Recognition of holo-[acyl-carrier-protein] synthase by an antibody Fv

The target is holo-[acyl-carrier-protein] synthase from Hydrogenovibrio crunogenus, an enzyme that attaches the phosphopantetheine arm to acyl carrier protein.

Target sequence: MIVGIGTDLVEIARIAALMTKRNEVFAKRILAQQELERFKQHGQPEKFLAKRWAAKEAISKALGTGFTQGVCFTDMIIGHTDQGQPLIELTGKTAEIAQQLGIENWSISISDEAHYAVAFVIAESRS

Starting Fv: VH: EVQLVESGGGLVQPGGSLRLSCATSGFTGSISLVSWVRQPPGKALEWLGFIILSSPFSTTEYSASVKGRFSISRDNSQSILYLQMNTLRAEDSATYYCARDKLTPEPKEYWGQGTSVTVSS VL: DIVMTQSPSSLAVSAGEKVTMSCKSSQSLLSSFNNKNALAWYQQKPGQSPKLLIYWASTRASGVPDRFTGSGSGTDFTLTINGVQAEDLAVYYCKQDYDSDTFGGGTKLELK

Modelled complex:
């Protein structure tokens, strides 16, 4: 059963402007520790961060909480399969909230183009 | 169009509290950055802190000079930002500005007119 | 916090002259993200709010006359006014926005 859905659209230029002002400090507020190494190696870091922002905002919407009750960006890890498909892993308080809601499976799609990144997230329970 | 109007300034005794408001328009769910800046009479500008706005997310940061005494918050329903000032001192007397950066490719900053705060006995 | 040091604290020049003022930061403002310096210049005329003149160290904001030029990189930055005019009477501030925001102490421009 679908417990929730979320989507978010992010203008990449706004992320780029924040990165110029906040550089690595801003990235550390958005990215889980496990994501920081890939960020440092990424050739287009503004796109990398914009996609994570969109994905993590979409997750918060699918949870129905936004960034309240201890739900935060750094609890969310956006991984990928060997073929490059995105995967969601939750930790900390955010994972506890998801478990309380009965969420057992996450599906995510992320797309970007020259100006925008978009993410779409589905949270599902067993039945 | 973006407009910023500060209000809530006035005379307050040392140790007192005061809440300043920054009324903004044009909050559409896009990311933006709003700062509070003060200027004592005849002195330099001093940054106090900022709030990064995205719907529903917000993040604040403060200068060392006011951290722990001042806090920035927002009213999501009315597009109003607040600067709560506690434990006020004479050196907090200044004109207080709010300023918004829309974080576009061509940066465009909007400043309010300022509101005056006087801390004296 | 990043410390911003401006010099001189004041200048007096004749109209039409070239003015140069300095801003130094306690650490590099060059962003590894986009190779731009997170340094802005502001003009504050008497009784007015500050106005953005220059961002990214050298890019003029919309509507700013060509006589205003920003230069420098890393820790050393310069604002130049080529052919000072009467309306340029103001205090000029640099501001870093690399990490938080920090203003310099200002340079007051006076006309002889």
């Amino acid at each position: 059963m679908i417990v929730g859905i979320g989507t978010d659209l992010v203008e990449i230029a706004r992320i780029a402007a924040l990165m110029t002002k906040r550089n690595e400090v801003f990235a550390k507020r958005i990215l889980a520790q496990q994501e920081l190494e890939r960020f440092k190696q990424h050739g287009q870091p503004e796109k990398f961060l914009a996609k994570r922002w969109a994905a993590k905002e979409a997750i918060s919407k699918a949870l129905g909480t936004g960034f309240t009750q201890g739900v935060c960006f750094t609890d969310m890890i956006i991984g990928h399969t060997d073929q490059g498909q995105p995967l969601i892993e939750l930790t900390g308080k955010t994972a506890e909230i998801a478990q309380q809601l009965g969420i057992e499976n996450w599906s995510i799609s992320i797309s970007d183009e020259a100006h925008y990144a978009v993410a779409f997230v589905i949270a599902e329970s067993r039945s | 169009e973006v407009q910023l109007v500060e209000s809530g300034g006035g005379l307050v005794q040392p140790g007192g509290s005061l809440r300043l408001s920054c009324a903004t328009s044009g909050f559409t769910g896009s990311i933006s950055l709003v700062s509070w800046v003060r200027q004592p009479p005849g002195k330099a500008l001093e940054w106090l802190g900022f709030i990064i706005l995205s719907s529903p997310f917000s993040t604040t940061e403060y200068s060392a000079s006011v951290k722990g005494r001042f806090s920035i918050s927002r009213d999501n329903s009315q597009s109003i930002l607040y600067l709560q000032m506690n434990t006020l001192r004479a050196e907090d007397s200044a004109t207080y500005y709010c300023a918004r950066d829309k974080l576009t490719p061509e940066p465009k900053e909007y400043w309010g007119q300022g509101t005056s705060v006087t801390v004296s006995s | 916090d990043i410390v911003m040091t401006q010099s001189p604290s004041s200048l007096a020049v004749s109209a039409g002259e070239k003015v140069t003022m300095s801003c130094k930061s306690s650490q590099s403002l060059l962003s590894s993200f986009n190779n731009k310096n997170a340094l802005a210049w502001y003009q504050q005329k008497p009784g007015q709010s500050p106005k953005l003149l220059i961002y990214w160290a050298s890019t003029r904001a919309s509507g700013v006359p060509d006589r205003f030029t920003g230069s420098g990189s890393g820790t050393d930055f310069t604002l130049t006014i080529n052919g000072v005019q009467a309306e340029d009477l103001a205090v000029y501030y640099c501001k870093q926005d690399y990490d938080s925001d920090t203003f310099g102490g200002g340079t007051k421009l006076e006309l002889k």

Numbering is sequential along each chain, rather than by an antibody convention. The site is mostly helical. The target presents basic side chains at Arg14, Lys21, Arg22 and Arg29, alongside nonpolar ones at Ile15, Leu18, Phe26, Trp53 and the loop residue Phe67. All structures and effects here are computed, with a model's assessment of the interface deciding each outcome in place of an assay. The starting Fv is the initial working design.

The first design changes light Ser31 to Arg in CDR-L1 and is predicted to leave the stability of the complex about the same. The serine only grazes target Asn23, whereas the arginine lies against Thr20 and hydrogen bonds to the backbone of Thr20 and Lys21. Several heavy-chain contacts disappear, including a hydrogen bond to target Glu57, so gains and losses may cancel.

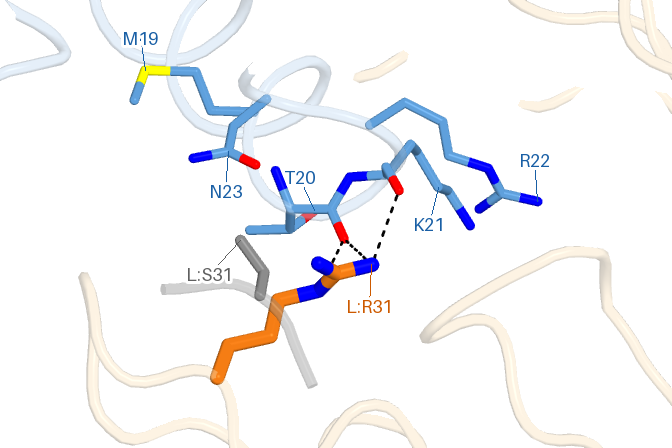
Light Ser31 to Arg is shown beside target Met19 through Asn23, with the old side chain gray, the new one orange and target residues blue. These views use one predicted model apiece and draw its polar contacts as dashes; some don't hold up in repeat predictions, and the text doesn't count them.

Heavy Thr59 to Glu, in CDR-H2, gives a similar predicted binder. The threonine scarcely reaches target Arg29, while the longer glutamate rests against it and forms a salt bridge. The charges are complementary, but such a pair must shed water to form, which may offset its benefit.

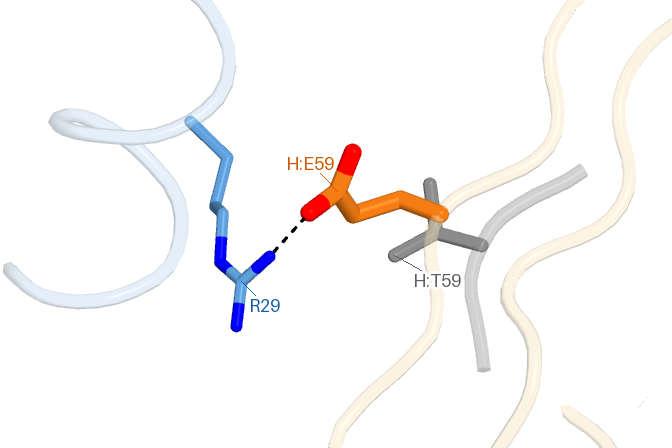
Heavy Thr59 to Glu is shown with target Arg29.

Changing heavy Phe57 to Leu, also in CDR-H2, has little predicted effect. The phenylalanine contacts target Phe67, and the leucine meets Trp53 and Phe73 as well. An aliphatic side chain can evidently sit against these aromatic rings, though the added partners bring no advantage.

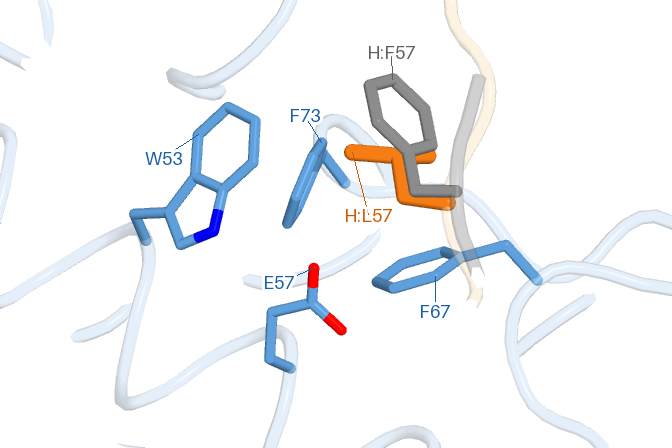
Heavy Phe57 to Leu is shown with target Trp53, Glu57, Phe67 and Phe73.

Heavy Ile52 to Leu is predicted to destabilize the complex. This CDR-H2 isoleucine fits against target Leu18 and Phe26, and with leucine the model finds no reliable arrangement of the partners. The two side chains are equal in size and differ in where they branch, which suggests that this nonpolar patch is selective for shape.

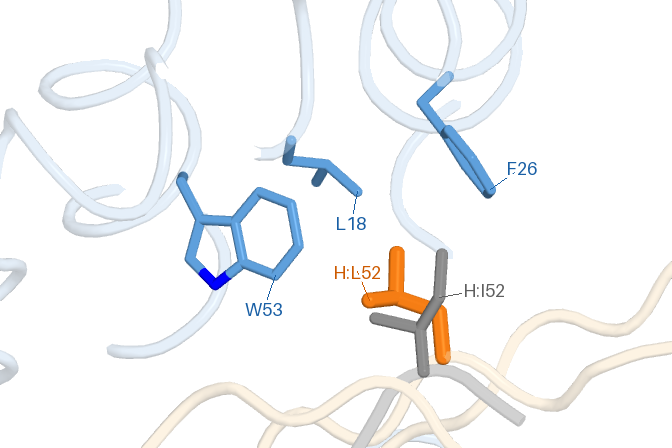
Heavy Ile52 to Leu is shown with target Leu18, Phe26 and Trp53.

The design with heavy Ile31 to Val, in CDR-H1, is a poorer predicted binder. The isoleucine nestles against target Arg14, Ile15 and Trp53, and its backbone hydrogen bonds to Arg14. Valine keeps the branching but is a carbon shorter, so it may fail to fill the space. The modelled complex is too uncertain to confirm this.

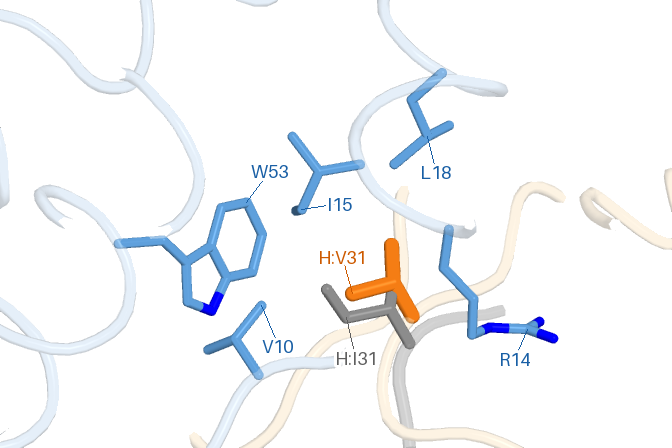
Heavy Ile31 to Val is shown with target Val10, Arg14, Ile15, Leu18 and Trp53.

Heavy Ser30 to Asn in CDR-H1 and heavy Leu103 to Tyr in CDR-H3 are together predicted to destabilize the complex. In the working design both residues touch target Arg14, and the leucine also covers Ala17 and Leu18. The edited Fv has no dependable placement. Larger side chains could crowd this helix, but the effect cannot be assigned to either edit.

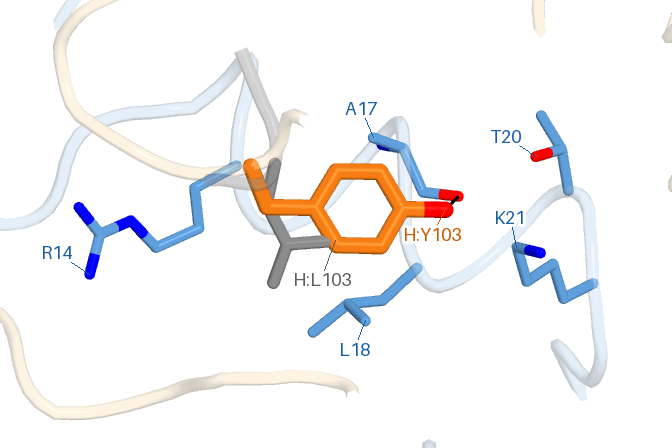
Heavy Leu103 to Tyr, one of the paired edits, is shown with target Arg14, Ala17, Leu18, Thr20 and Lys21.

With light Ser100 to Tyr, in CDR-L3, predicted binding is essentially unchanged. The serine's backbone hydrogen bond to target Arg22 gives way to glancing contact with Lys21, Arg22 and Val25. The position appears to have room for a ring but little surface for it to bury.

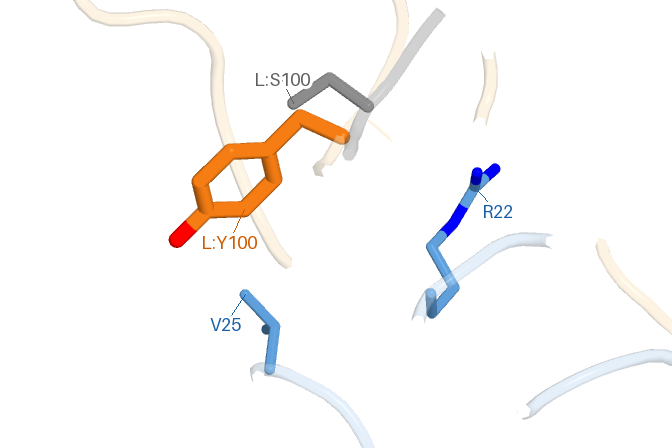
Light Ser100 to Tyr is shown with target Arg22 and Val25.

Heavy Phe57 to Gly yields a comparable predicted binder. Removing the side chain gives up the packing against target Phe67 and leaves only faint contact with that residue and Glu57. Since leucine and glycine both substitute, the ring probably contributes little in this working design.

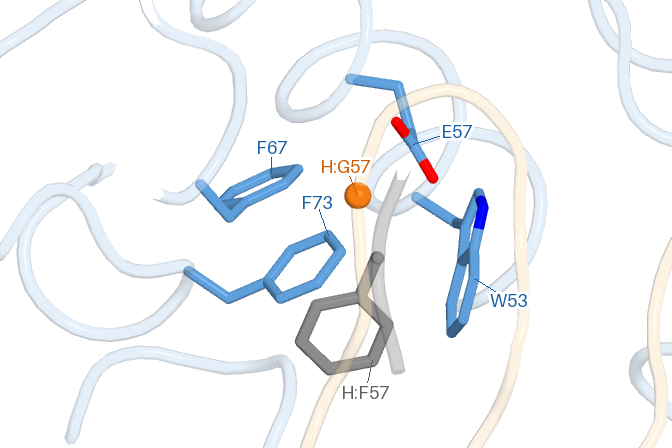
Heavy Phe57 to Gly is shown with target Trp53, Glu57, Phe67 and Phe73.

Heavy Pro105 to Ile, in CDR-H3, makes a poorer predicted binder. The proline sits against target Ala13, and the isoleucine variant cannot be placed with confidence. Proline restricts the backbone as well as offering a compact nonpolar surface, so the cost could come from a loosened loop or from extra bulk against the helix.

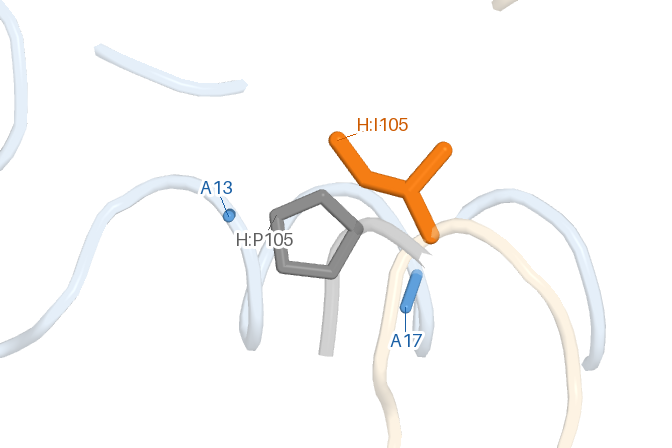
Heavy Pro105 to Ile is shown with target Ala13 and Ala17.

Heavy Pro56 to Leu, in CDR-H2, is predicted to stabilize the complex greatly. The proline has no consistent partner, whereas the leucine reaches target Lys61, Gly66 and Phe67. Its branched side chain suits both the aromatic ring and the hydrocarbon stem of the lysine. Nearby, heavy Phe57 gains contact with target Ile30, while heavy Thr59 and the backbone of heavy Thr60 hydrogen bond to target Arg29. The benefit probably combines direct packing with a better seating of the whole loop. Heavy Leu56 is carried forward in the working design.

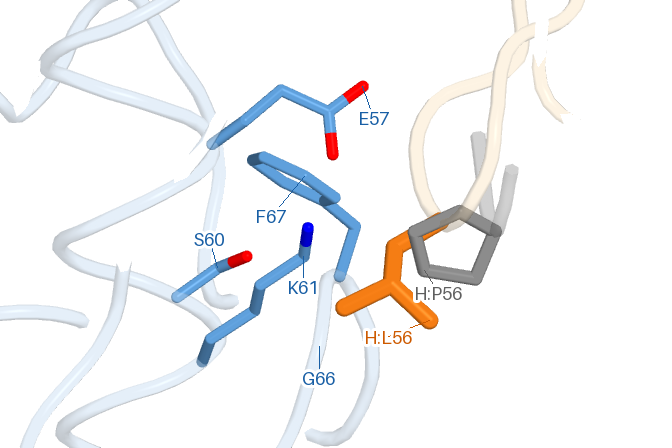
Heavy Pro56 to Leu is shown with target Glu57, Ser60, Lys61, Gly66 and Phe67.

On this background, heavy Phe57 to Tyr leaves predicted stability much as it was. The phenylalanine now lies among target Ile30, Trp53, Phe67 and Phe73. Tyrosine keeps the aromatic partners but loses Ile30, and heavy Leu56 loses target Gly66. The added hydroxyl seems to be accommodated without finding a useful role.

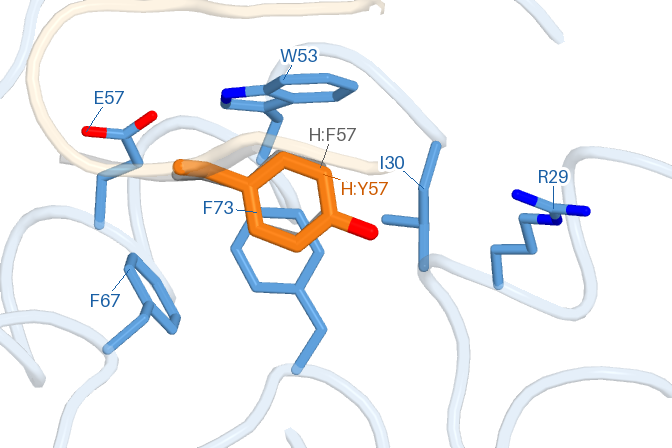
Heavy Phe57 to Tyr is shown with target Arg29, Ile30, Trp53, Glu57, Phe67 and Phe73.

Pairing heavy Leu103 to Thr with light Asn34 to Ser, in CDR-L1, makes no appreciable predicted difference. The threonine retains target Arg14 but gives up Ala17 and Leu18, and the serine still touches target Thr20 without the asparagine's hydrogen bond. Other contacts rearrange, and a new salt bridge from heavy Glu61 to target Arg22 may help compensate. The smaller residues are tolerated together, but neither edit is kept.

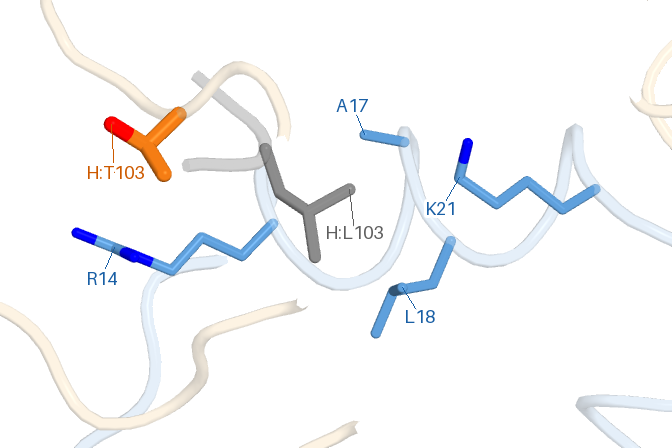
Heavy Leu103 to Thr, one of the paired edits, is shown with target Arg14, Ala17, Leu18 and Lys21.

Heavy Pro107 to Glu, in CDR-H3, gives a better predicted binder. The proline makes no lasting contact, while the glutamate forms a salt bridge with target Arg14. That arginine loses its contact with heavy Ser30 and its hydrogen bond to the backbone of heavy Lys102, and now lies near heavy Arg100. An acid plausibly helps by balancing these neighboring positive charges, although removing the proline may also matter. Heavy Glu107 joins Leu56 in the working design.

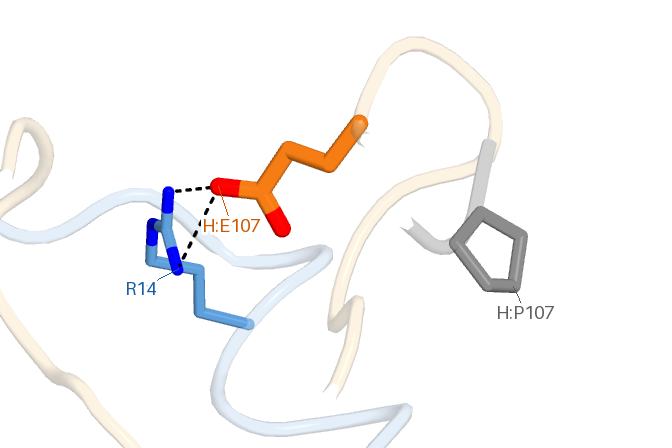
Heavy Pro107 to Glu is shown with target Arg14, with the old binder laid onto the new pose.

Light Asn34 to Thr is neutral for predicted stability. Both side chains hydrogen bond to target Thr20, and although the threonine loses the asparagine's packing there, light Ser31 moves into contact. One small polar residue appears to stand in readily for another.

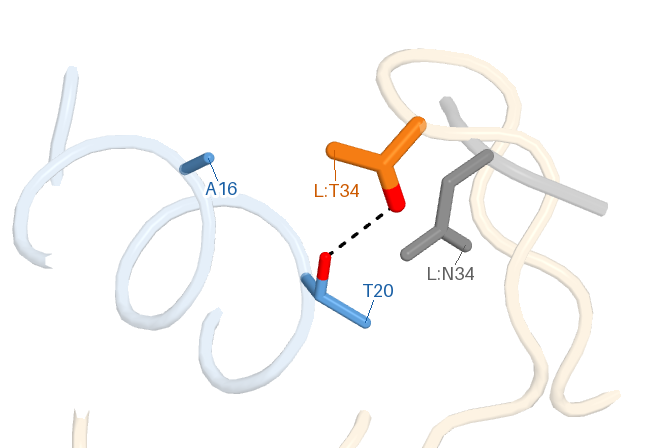
Light Asn34 to Thr is shown with target Ala16 and Thr20.

Changing heavy Asp101 to Gln, in CDR-H3, produces about as good a predicted binder. The aspartate forms a salt bridge with target Lys21, which the uncharged glutamine only brushes, and heavy Leu33 loses contact with target Leu18. These losses carry no clear penalty, suggesting that this salt bridge contributes little overall.

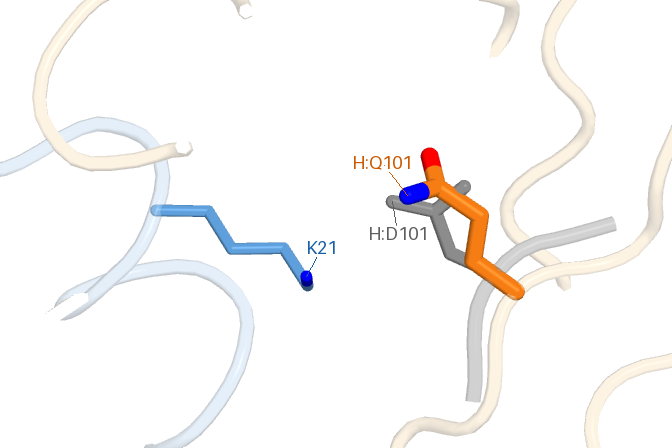
Heavy Asp101 to Gln is shown with target Lys21.

Heavy Ser54 to Asp and heavy Phe57 to Tyr, both in CDR-H2, are together predicted to stabilize the complex. The tyrosine keeps the phenylalanine's contacts with target Ile30, Trp53, Phe67 and Phe73. The aspartate replaces a hydrogen bond to target Glu57 with a close approach of like charges, normally unfavorable, so the contacts do not explain the gain. Tyrosine alone was neutral in an earlier working design, but aspartate is never tested alone, and the credit stays with the pair. Both edits are kept.

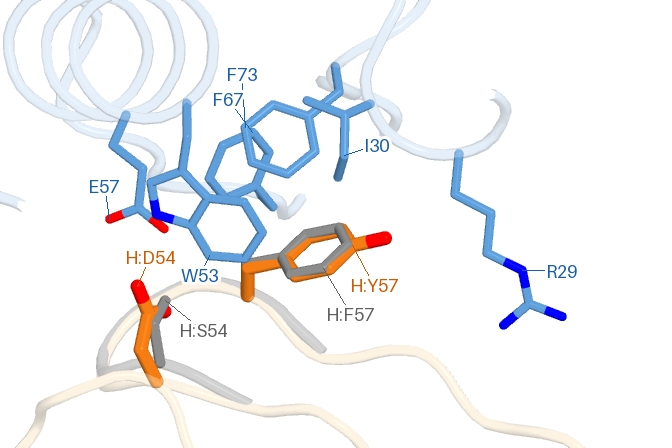
Heavy Ser54 to Asp and Phe57 to Tyr are shown with target Arg29, Ile30, Trp53, Glu57, Phe67 and Phe73.

This is the best design overall, a far better predicted binder than the starting Fv, with a confidently modelled interface. It carries heavy Asp54, Leu56, Tyr57 and Glu107, and its light chain is unchanged.

Final Fv: VH: EVQLVESGGGLVQPGGSLRLSCATSGFTGSISLVSWVRQPPGKALEWLGFIILDSLYSTTEYSASVKGRFSISRDNSQSILYLQMNTLRAEDSATYYCARDKLTPEEKEYWGQGTSVTVSS VL: DIVMTQSPSSLAVSAGEKVTMSCKSSQSLLSSFNNKNALAWYQQKPGQSPKLLIYWASTRASGVPDRFTGSGSGTDFTLTINGVQAEDLAVYYCKQDYDSDTFGGGTKLELK

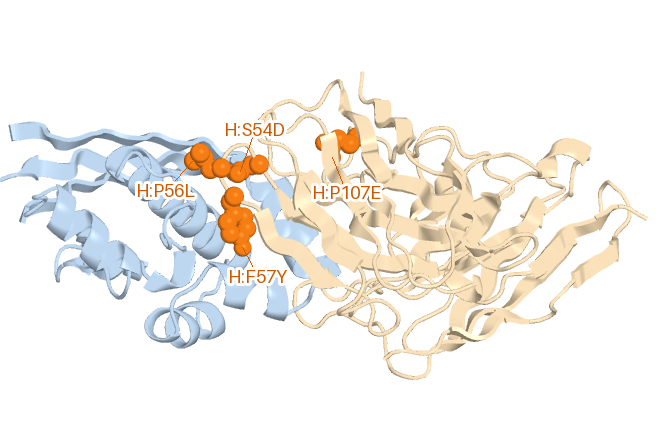
The whole final complex is shown with the target pale blue, the binder pale orange and the side chains that differ from the start as orange spheres.

For this target, the predictions favor closely fitted nonpolar side chains on the heavy chain. Heavy Ile31 suits target Ile15 and Trp53, heavy Ile52 suits target Leu18 and Phe26, and heavy Pro105 is best retained in CDR-H3. Leucine at heavy 56, reaching target Lys61 and Phe67, brings the largest predicted gain. Heavy 57 is permissive, with tyrosine favored only in company with heavy Asp54.

Among charged contacts, the predictions favor an acid at heavy 107 facing target Arg14, while adding a salt bridge to Arg29 or removing one from Lys21 changes little. The light-chain positions tested tolerate their substitutions without benefit. The edits to avoid are valine at heavy 31, leucine at heavy 52, isoleucine at heavy 105, and the combination of heavy Asn30 with Tyr103. Even a conservative exchange can be costly in these models where a nonpolar side chain already fits.